The nanobody covers a mostly helical face of a VapC family toxin (type II toxin-antitoxin system) from Flavisolibacter ginsenosidimutans, along with the adjoining loops. All structures and binding effects here are computed, and none has been measured.

Target sequence: MTGNKVILDTNIIIELFKKNENVRSIVARIEMVCVPLIVLGELRLGAYRSKNPTAKEKEIEDFLSTSVLLLLNDRTTKIYAGTKAALLLKGRAIPENDIWIAAIALQQALPFYTHDAHFREVDGLQLFNPLSSI

Starting nanobody: QVQLVESGGGLVQAGASLRLSCAASGSISSSDAYVMGWYRQAPGKQRELVAAIPSDNDNTNYADSVKGRFTISRDRAKNMVYLQMNSLKPEDTAVYYCNFILWSGLGQENSWGQGTQVTVSS

Modelled complex:
């Protein structure tokens, strides 16, 4: 079975919720959207800090009903540690949550869609190019 | 360290099939995290991902240009990864490289084979 599976970062999902037509058209062509657990945590933080937490949580739940949630396991911790050690060795700091998100994406060997250029520092991470065919 | 040996390349006509094999050797624990994959490089072009498969699940990632034609698979007992290439086109002509990314107690290791030539004539 061949699949069009793409992992979405928090900033991409926020653009979907804001109804950005460019991002919506790109994501609509993805056969299977995957959400790292850490990204879900970030989305919920935004929802719980909003004026309408219940409505925002519902929005997240509706999105997840058509997505695959990617969890962490023991092997994820090895990828996190190896990735962080490599980043520290070359003097490249990226936010802690982004290292965990990257580790989940590396573990799945799936393309990762993000607006954040920091992820270019992560060796082995396959960045999704929205300008190419899906 | 992990060493990789590719085989199965050759010259074929458009529409034909080939199966590439990659043998991984070295110290690999069943508890290690790793990703195996195939990349290719045509003359004058950058190396591009063709397909990848992670150690602990069957999620596969394919380049758009090969979806529906190529299938990546593996044999964990033999430490082998395969690329079944069907309906070959002249634009598939490239050197195909096996890739292995390992995360272990020694950190991150990114290993490449020497490559195997695939040539597809029209």
């Amino acid at each position: 079975m061949t699949g069009n599976k793409v992992i979405l970062d928090t900033n991409i999902i926020i653009e979907l919720f804001k109804k950005n037509e460019n991002v919506r058209s790109i994501v609509a062509r993805i056969e299977m959207v995957c959400v790292p657990l850490i990204v879900l945590g970030e989305l919920r933080l935004g929802a719980y800090r909003s004026k309408n937490p219940t409505a925002k949580e519902k929005e997240i739940e509706d999105f997840l009903s058509t997505s695959v949630l990617l969890l962490l396991n023991d092997r994820t911790t090895k990828i996190y540690a190896g990735t962080k050690a490599a980043l520290l060795l070359k003097g490249r700091a990226i936010p802690e949550n982004d290292i965990w998100i990257a580790a989940i994406a590396l573990q799945q060997a799936l393309p990762f869609y993000t607006h954040d250029a920091h992820f270019r520092e992560v060796d082995g991470l396959q960045l999704f190019n929205p300008l190419s065919s899906i | 360290q992990v060493q990789l040996v590719e085989s199965g390349g050759g010259l074929v006509q458009a529409g034909a099939s080939l199966r590439l094999s990659c043998a991984a050797s070295g110290s690999i624990s069943s508890s290690d995290a790793y990703v195996m994959g195939w990349y290719r490089q045509a003359p004058g072009k950058q190396r591009e991902l063709v397909a990848a498969i992670p150690s602990d699940n069957d999620n596969t990632n394919y380049a758009d240009s090969v979806k529906g034609r190529f299938t990546i698979s593996r044999d964990r007992a033999k430490n082998m990864v395969y690329l079944q290439m069907n309906s070959l086109k002249p634009e598939d002509t490239a050197v195909y490289y096996c890739n292995f990314i390992l995360w272990s107690g020694l950190g991150q290791e990114n290993s490449w084979g020497q490559g195997t030539q695939v040539t597809v004539s029209s």

Numbering runs sequentially along each chain, not by an antibody scheme, and substitutions are always in the binder. At the start, CDR1 lies against target R75, K78 and I79, CDR2 meets target Q107, Q108 and A109, and W103 of CDR3 rests on target I79, G82 and L106.

## Candidate 1: S31R, P54S

The predicted outcome of S31R with P54S is a gain in binding over the starting design. In CDR1, R31 gives up serine's side-chain hydrogen bond to target K78, keeps the backbone one, and forms a salt bridge with target D74. In CDR2, proline lay against target Q108 and A109; serine stays against Q108 and hydrogen bonds to the backbone of target Q107. Either new polar contact could be responsible, and both substitutions enter the current lead.

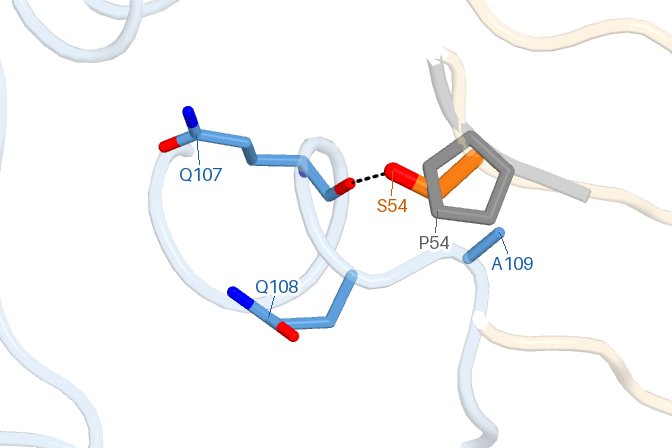
P54S beside target Q107, Q108 and A109, with the old side chain gray, the new one orange and target residues blue. Dashes in these pictures mark polar contacts in a single prediction; a bond that most other predictions lack is treated as absent in the text.

## Candidate 2: R31D, A33V

R31D with A33V appears to impair predicted binding severely. The model finds no convincing placement, so there are no new contacts to read. Aspartate would replace the salt bridge to target D74 with a like charge, and valine adds bulk where A33 touches target R75 and I79, but either explanation is a guess. The lead stays.

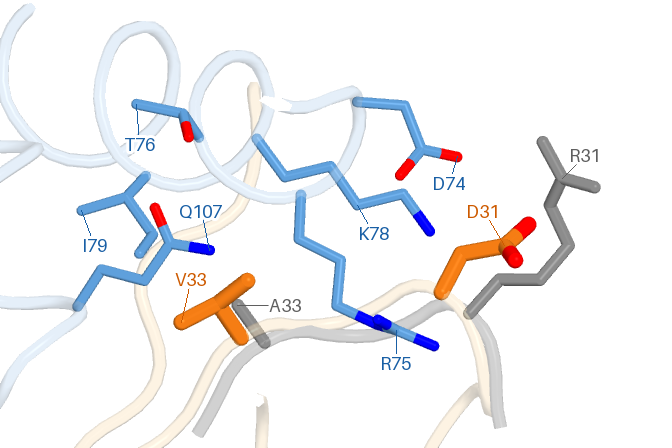
A33V and R31D laid onto the earlier design's pose, near target D74, R75, K78 and I79.

## Candidate 3: D56E, I101L

By the model's reckoning, the D56E/I101L variant is a stronger binder than the current lead. E56 in CDR2 does what aspartate did, forming a salt bridge with target R75 and hydrogen bonds to target N73 and Q107. In CDR3, I101 grazed target G124, and leucine also brushes target L106 and D123. Such small differences do not clearly explain the gain. Both substitutions are kept.

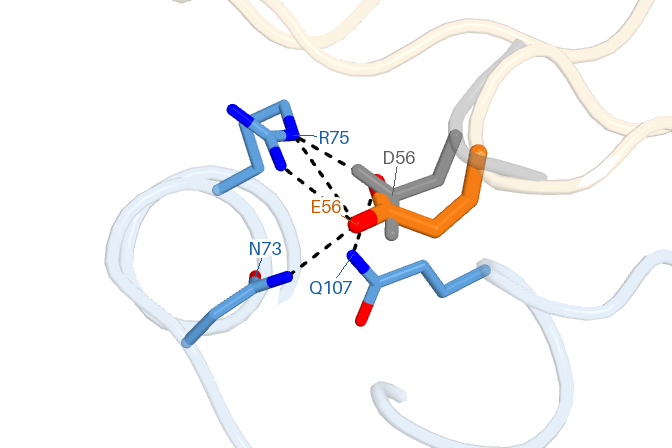
D56E with target N73, R75 and Q107.

## Candidate 4: R31D, A33V, M36W

The computed result of R31D, A33V and M36W is another gain in binding. D31 loses the salt bridge to target D74 but keeps its backbone bond to target K78, and V33 touches target R75 as well as I79. Binder S30 and D32 gain backbone bonds to that arginine, although D32 loses a salt bridge to target K78 and E56 its bond to target N73.

Neither methionine nor tryptophan at 36 makes a lasting target contact. The other two substitutions fared badly in candidate 2, so W36, the intervening E56 and L101, or some combination may help accommodate them. All three carry forward.

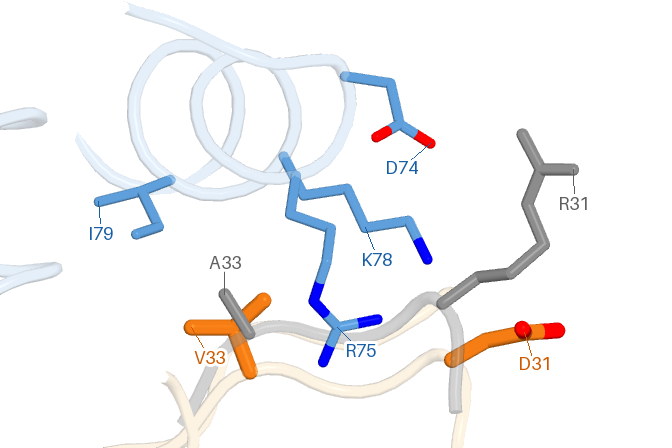
R31D and A33V with target D74, R75, K78 and I79.

## Candidate 5: V33P, L101R

V33P with L101R looks to weaken binding sharply in the model, which cannot place the nanobody reliably. Proline could distort CDR1 where valine meets target R75 and I79, while arginine brings a charge to where leucine rests on target G124. This candidate cannot separate the two, and neither is kept.

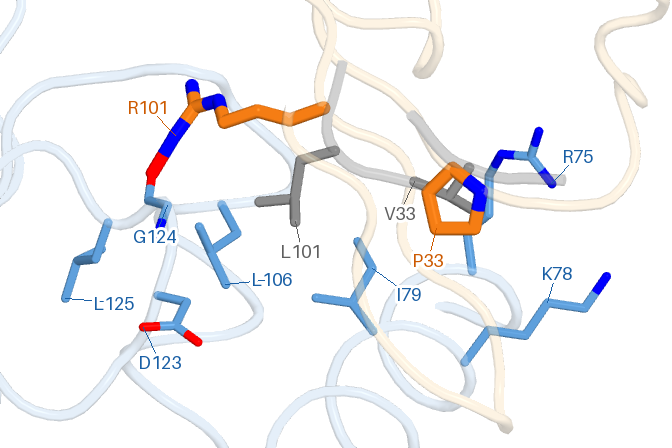
V33P and L101R with target R75, I79, L106 and G124.

## Candidate 6: V35I, N59Y, W103D

The V35I/N59Y/W103D variant is predicted to be a much weaker binder than the current lead, and no dependable complex emerges. V35 sat on target A109, N59 hydrogen bonded to target K5 and Q108, and W103 covered target K78, I79, G82 and L106 while bonding to T83. Trading that broad ring for a small acid is the obvious suspect, though the other substitutions may contribute. The lead is unchanged.

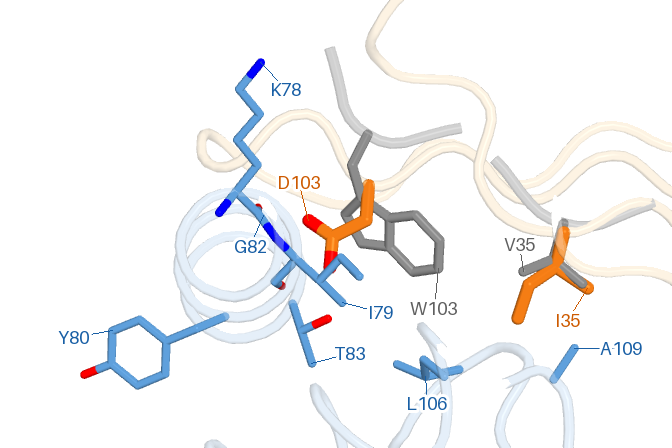
W103D and V35I laid onto the earlier design's pose, near target I79, G82, L106 and A109.

## Candidate 7: S30A, S54K

The expected outcome of S30A with S54K is a large loss of binding, with no trustworthy pose. S30 bonds to target R75 through its backbone, which alanine could also do. Lysine seems the likelier problem, since it puts a long, charged chain where serine fits against the backbone of target Q107. Both are dropped.

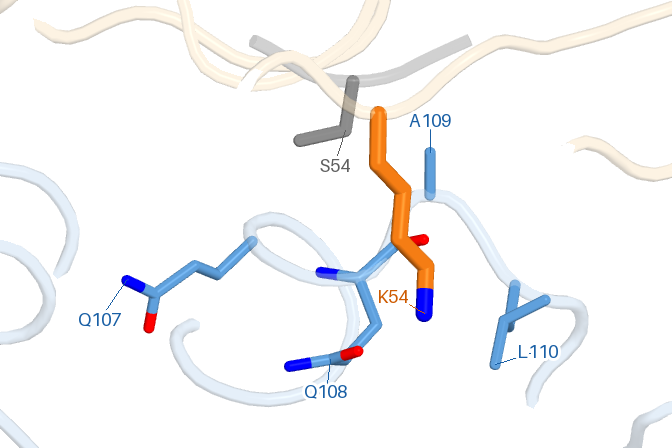
S54K laid onto the earlier design's pose, near target Q107, Q108 and A109.

## Candidate 8: N59S

N59S appears to improve predicted binding. Asparagine hydrogen bonded to target K5 and Q108 and touched L110. Serine keeps only the bond to the backbone of target Q108 and settles against that residue, while binder N57 also loses its bond to it. Hydrogen bonding alone does not explain the gain; perhaps the smaller side chain lets CDR2 sit more comfortably. S59 joins the lead.

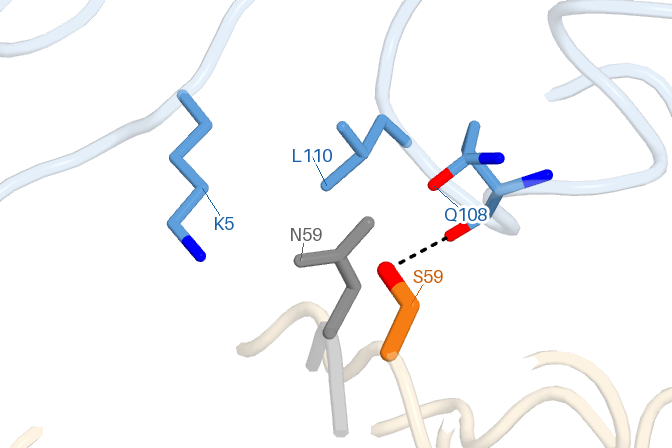
N59S with target K5, Q108 and L110.

## Candidate 9: L101R

As modelled, the L101R variant binds far more weakly than the current lead. Leucine's contact with target G124 gives way to no reliable pose at all. This time arginine is isolated, and it may well account for candidate 5 too. Target D123 is close by, yet the spot seems unsuited to a long, positive side chain. L101 stays.

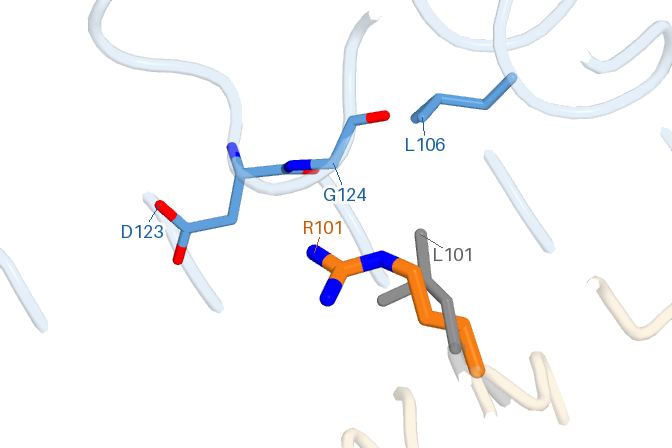
L101R with target L106, D123 and G124.

## Candidate 10: D31L, S59N

D31L with S59N brings a steep loss of predicted binding, and the nanobody's position becomes uncertain. S59N undoes the favorable change beside target Q108, but earlier leads docked with asparagine there. That casts suspicion on leucine, a hydrophobic replacement where polar residues have bonded through their backbone to target K78. Neither is kept.

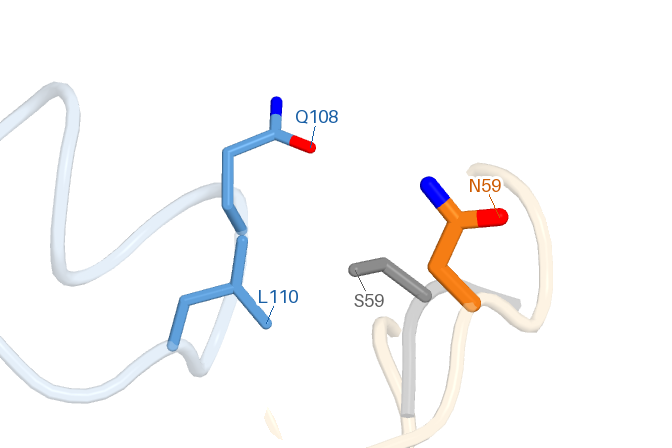
S59N laid onto the earlier design's pose, near target Q108 and L110.

## Candidate 11: E56D, L101I

E56D with L101I appears to impair binding heavily in the prediction. D56 retains the salt bridge to target R75 and the bond to target Q107, and I101 still touches target G124. However, the shorter acid no longer lies against R75, and binder D32 loses its backbone bond to that arginine. These modest changes hardly explain so large a drop, but its direction agrees with candidate 3, which this reverses. The lead keeps E56 and L101.

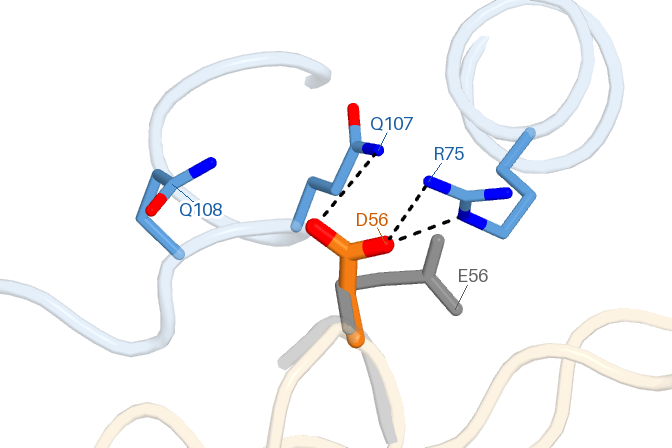
E56D with target R75, Q107 and Q108.

## Candidate 12: S54N

The model rates the S54N variant a far weaker binder than the current lead. Asparagine preserves the bond to the backbone of target Q107, but its neighbors rearrange. Binder E56 loses its salt bridge to target R75, and S59 its bond to target Q108. New bonds from binder S55 to target R75 and from E56 to target N73 evidently do not compensate. The extra bulk probably shifts CDR2, and serine stays.

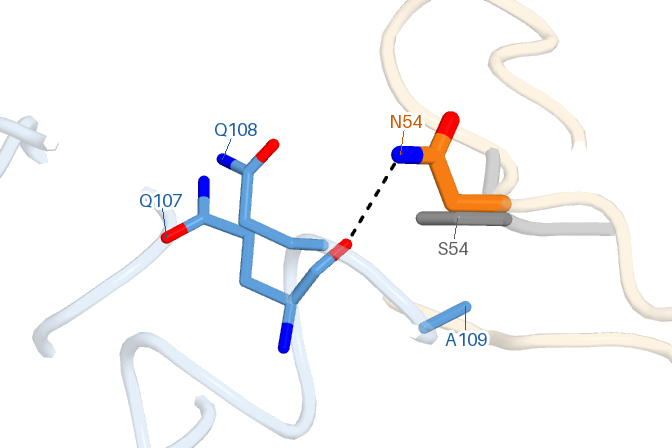
S54N with target Q107, Q108 and A109.

## Candidate 13: S30D, D31E, L101F

The computed outcome of S30D, D31E and L101F is a large loss of binding. Both CDR1 positions keep their backbone bonds to target R75 and K78, and F101 touches target D123 as well as G124. Meanwhile binder W103 loses contact with target G82 and T83. Phenylalanine may be nudging the tryptophan aside, though the CDR1 changes cannot be ruled out. None carries forward.

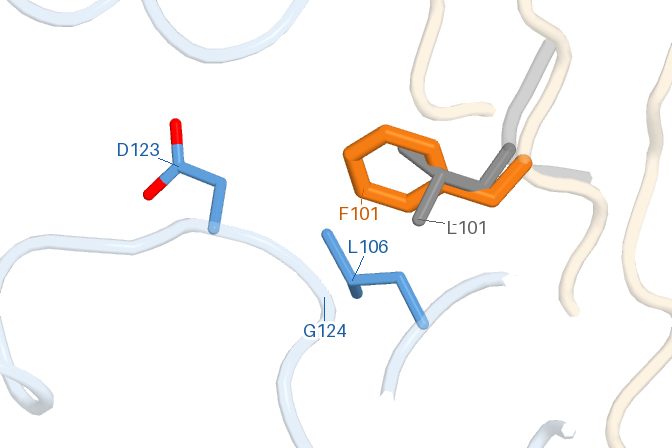
L101F with target L106, D123 and G124.

## Candidate 14: S30E, W103V

S30E with W103V seems to cut modelled binding drastically, leaving no credible pose. Valine is hydrophobic, but it can hardly span target I79, G82 and L106 or hydrogen bond to T83 as tryptophan does. Glutamate at 30, where serine's backbone meets target R75, may also matter. The lead stands.

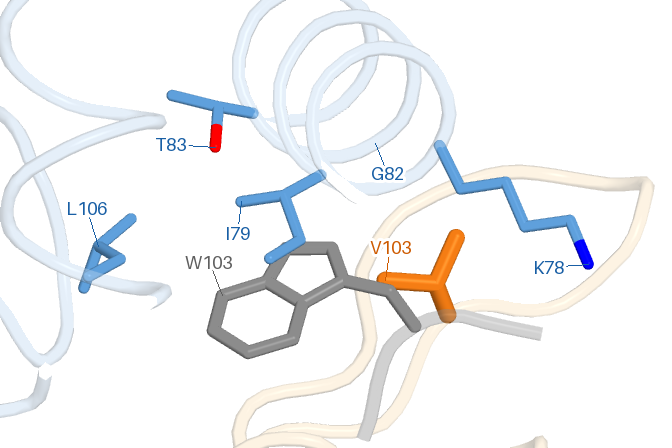
W103V with target I79, G82, T83 and L106.

## Candidate 15: E56N

By the model's estimate, the E56N variant is a much weaker binder than the current lead, with no settled placement. Glutamate paired with target R75 and hydrogen bonded to target Q107. Asparagine is both shorter and neutral. Since the similarly sized aspartate keeps the salt bridge and a pose, charge is probably the key property. E56 is retained.

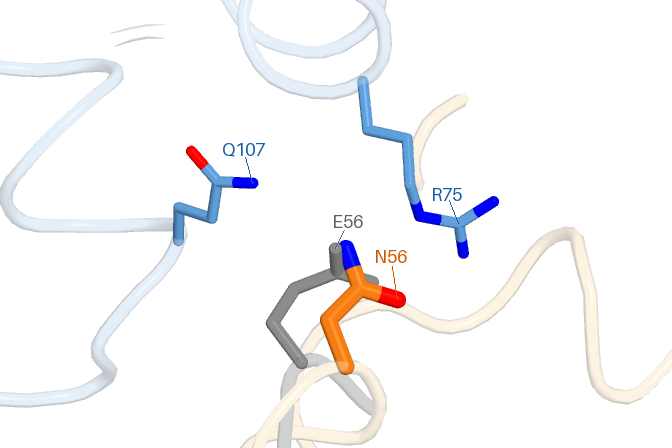
E56N laid onto the earlier design's pose, near target R75 and Q107.

## Candidate 16: S54Q, S59E

The predicted effect of S54Q with S59E is a major loss of binding. The serines bonded to the backbone of target Q107 and Q108; Q54 only skims those residues, and E59 makes no consistent contact. Binder N61 also lets go of target P111 and Q126, while CDR3 gains bonds to target D123. The longer side chains plausibly push CDR2 away, and both are discarded.

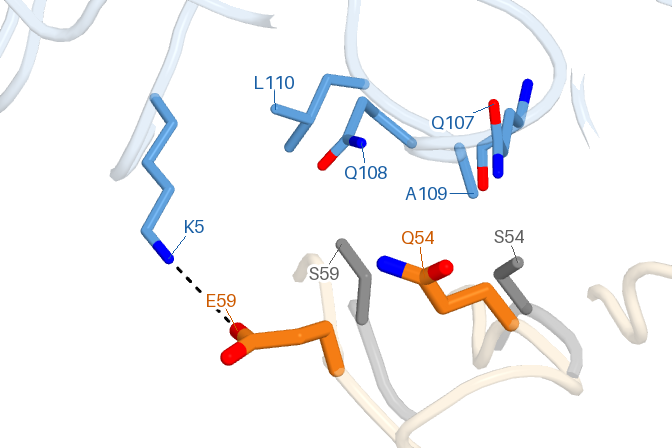
S54Q and S59E with target K5, Q107, Q108 and L110.

## What this target wants

The best design is candidate 8, which has a confidently modelled interface and is predicted to bind far better than the start. Relative to the starting sequence it carries S31D, A33V, M36W, P54S, D56E, N59S and I101L.

Final nanobody: QVQLVESGGGLVQAGASLRLSCAASGSISSDDVYVWGWYRQAPGKQRELVAAISSENDSTNYADSVKGRFTISRDRAKNMVYLQMNSLKPEDTAVYYCNFLLWSGLGQENSWGQGTQVTVSS

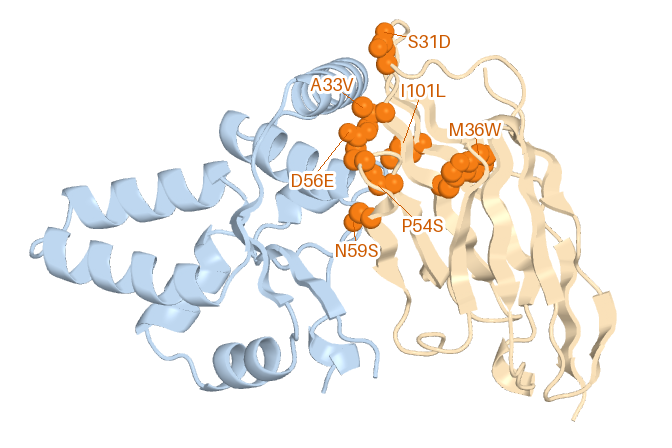
The final complex, with the target pale blue, the binder pale orange and side chains that differ from the start as orange spheres.

The predictions favor a CDR1 whose backbone at 30 to 32 bonds to target R75 and K78, with a polar residue at 31 and valines at 33 and 35 against target I79 and A109. W36 belongs to the favored combination, though its role is unresolved.

In CDR2, they favor an acid at 56, probably best as glutamate, to pair with target R75. Small serines at 54 and 59 suit the backbone of target Q107 and Q108, while binder N61 reaches target P111 and Q126. In CDR3, they favor leucine at 101 against target G124 and tryptophan at 103 across target I79, G82, T83 and L106, although W103 was never replaced on its own.

The clearest things to avoid, each predicted to be very costly alone, are asparagine at 54 or 56 and arginine at 101. Evidence from combined substitutions also argues against long side chains at 54 and 59, phenylalanine at 101, and a small residue at 103.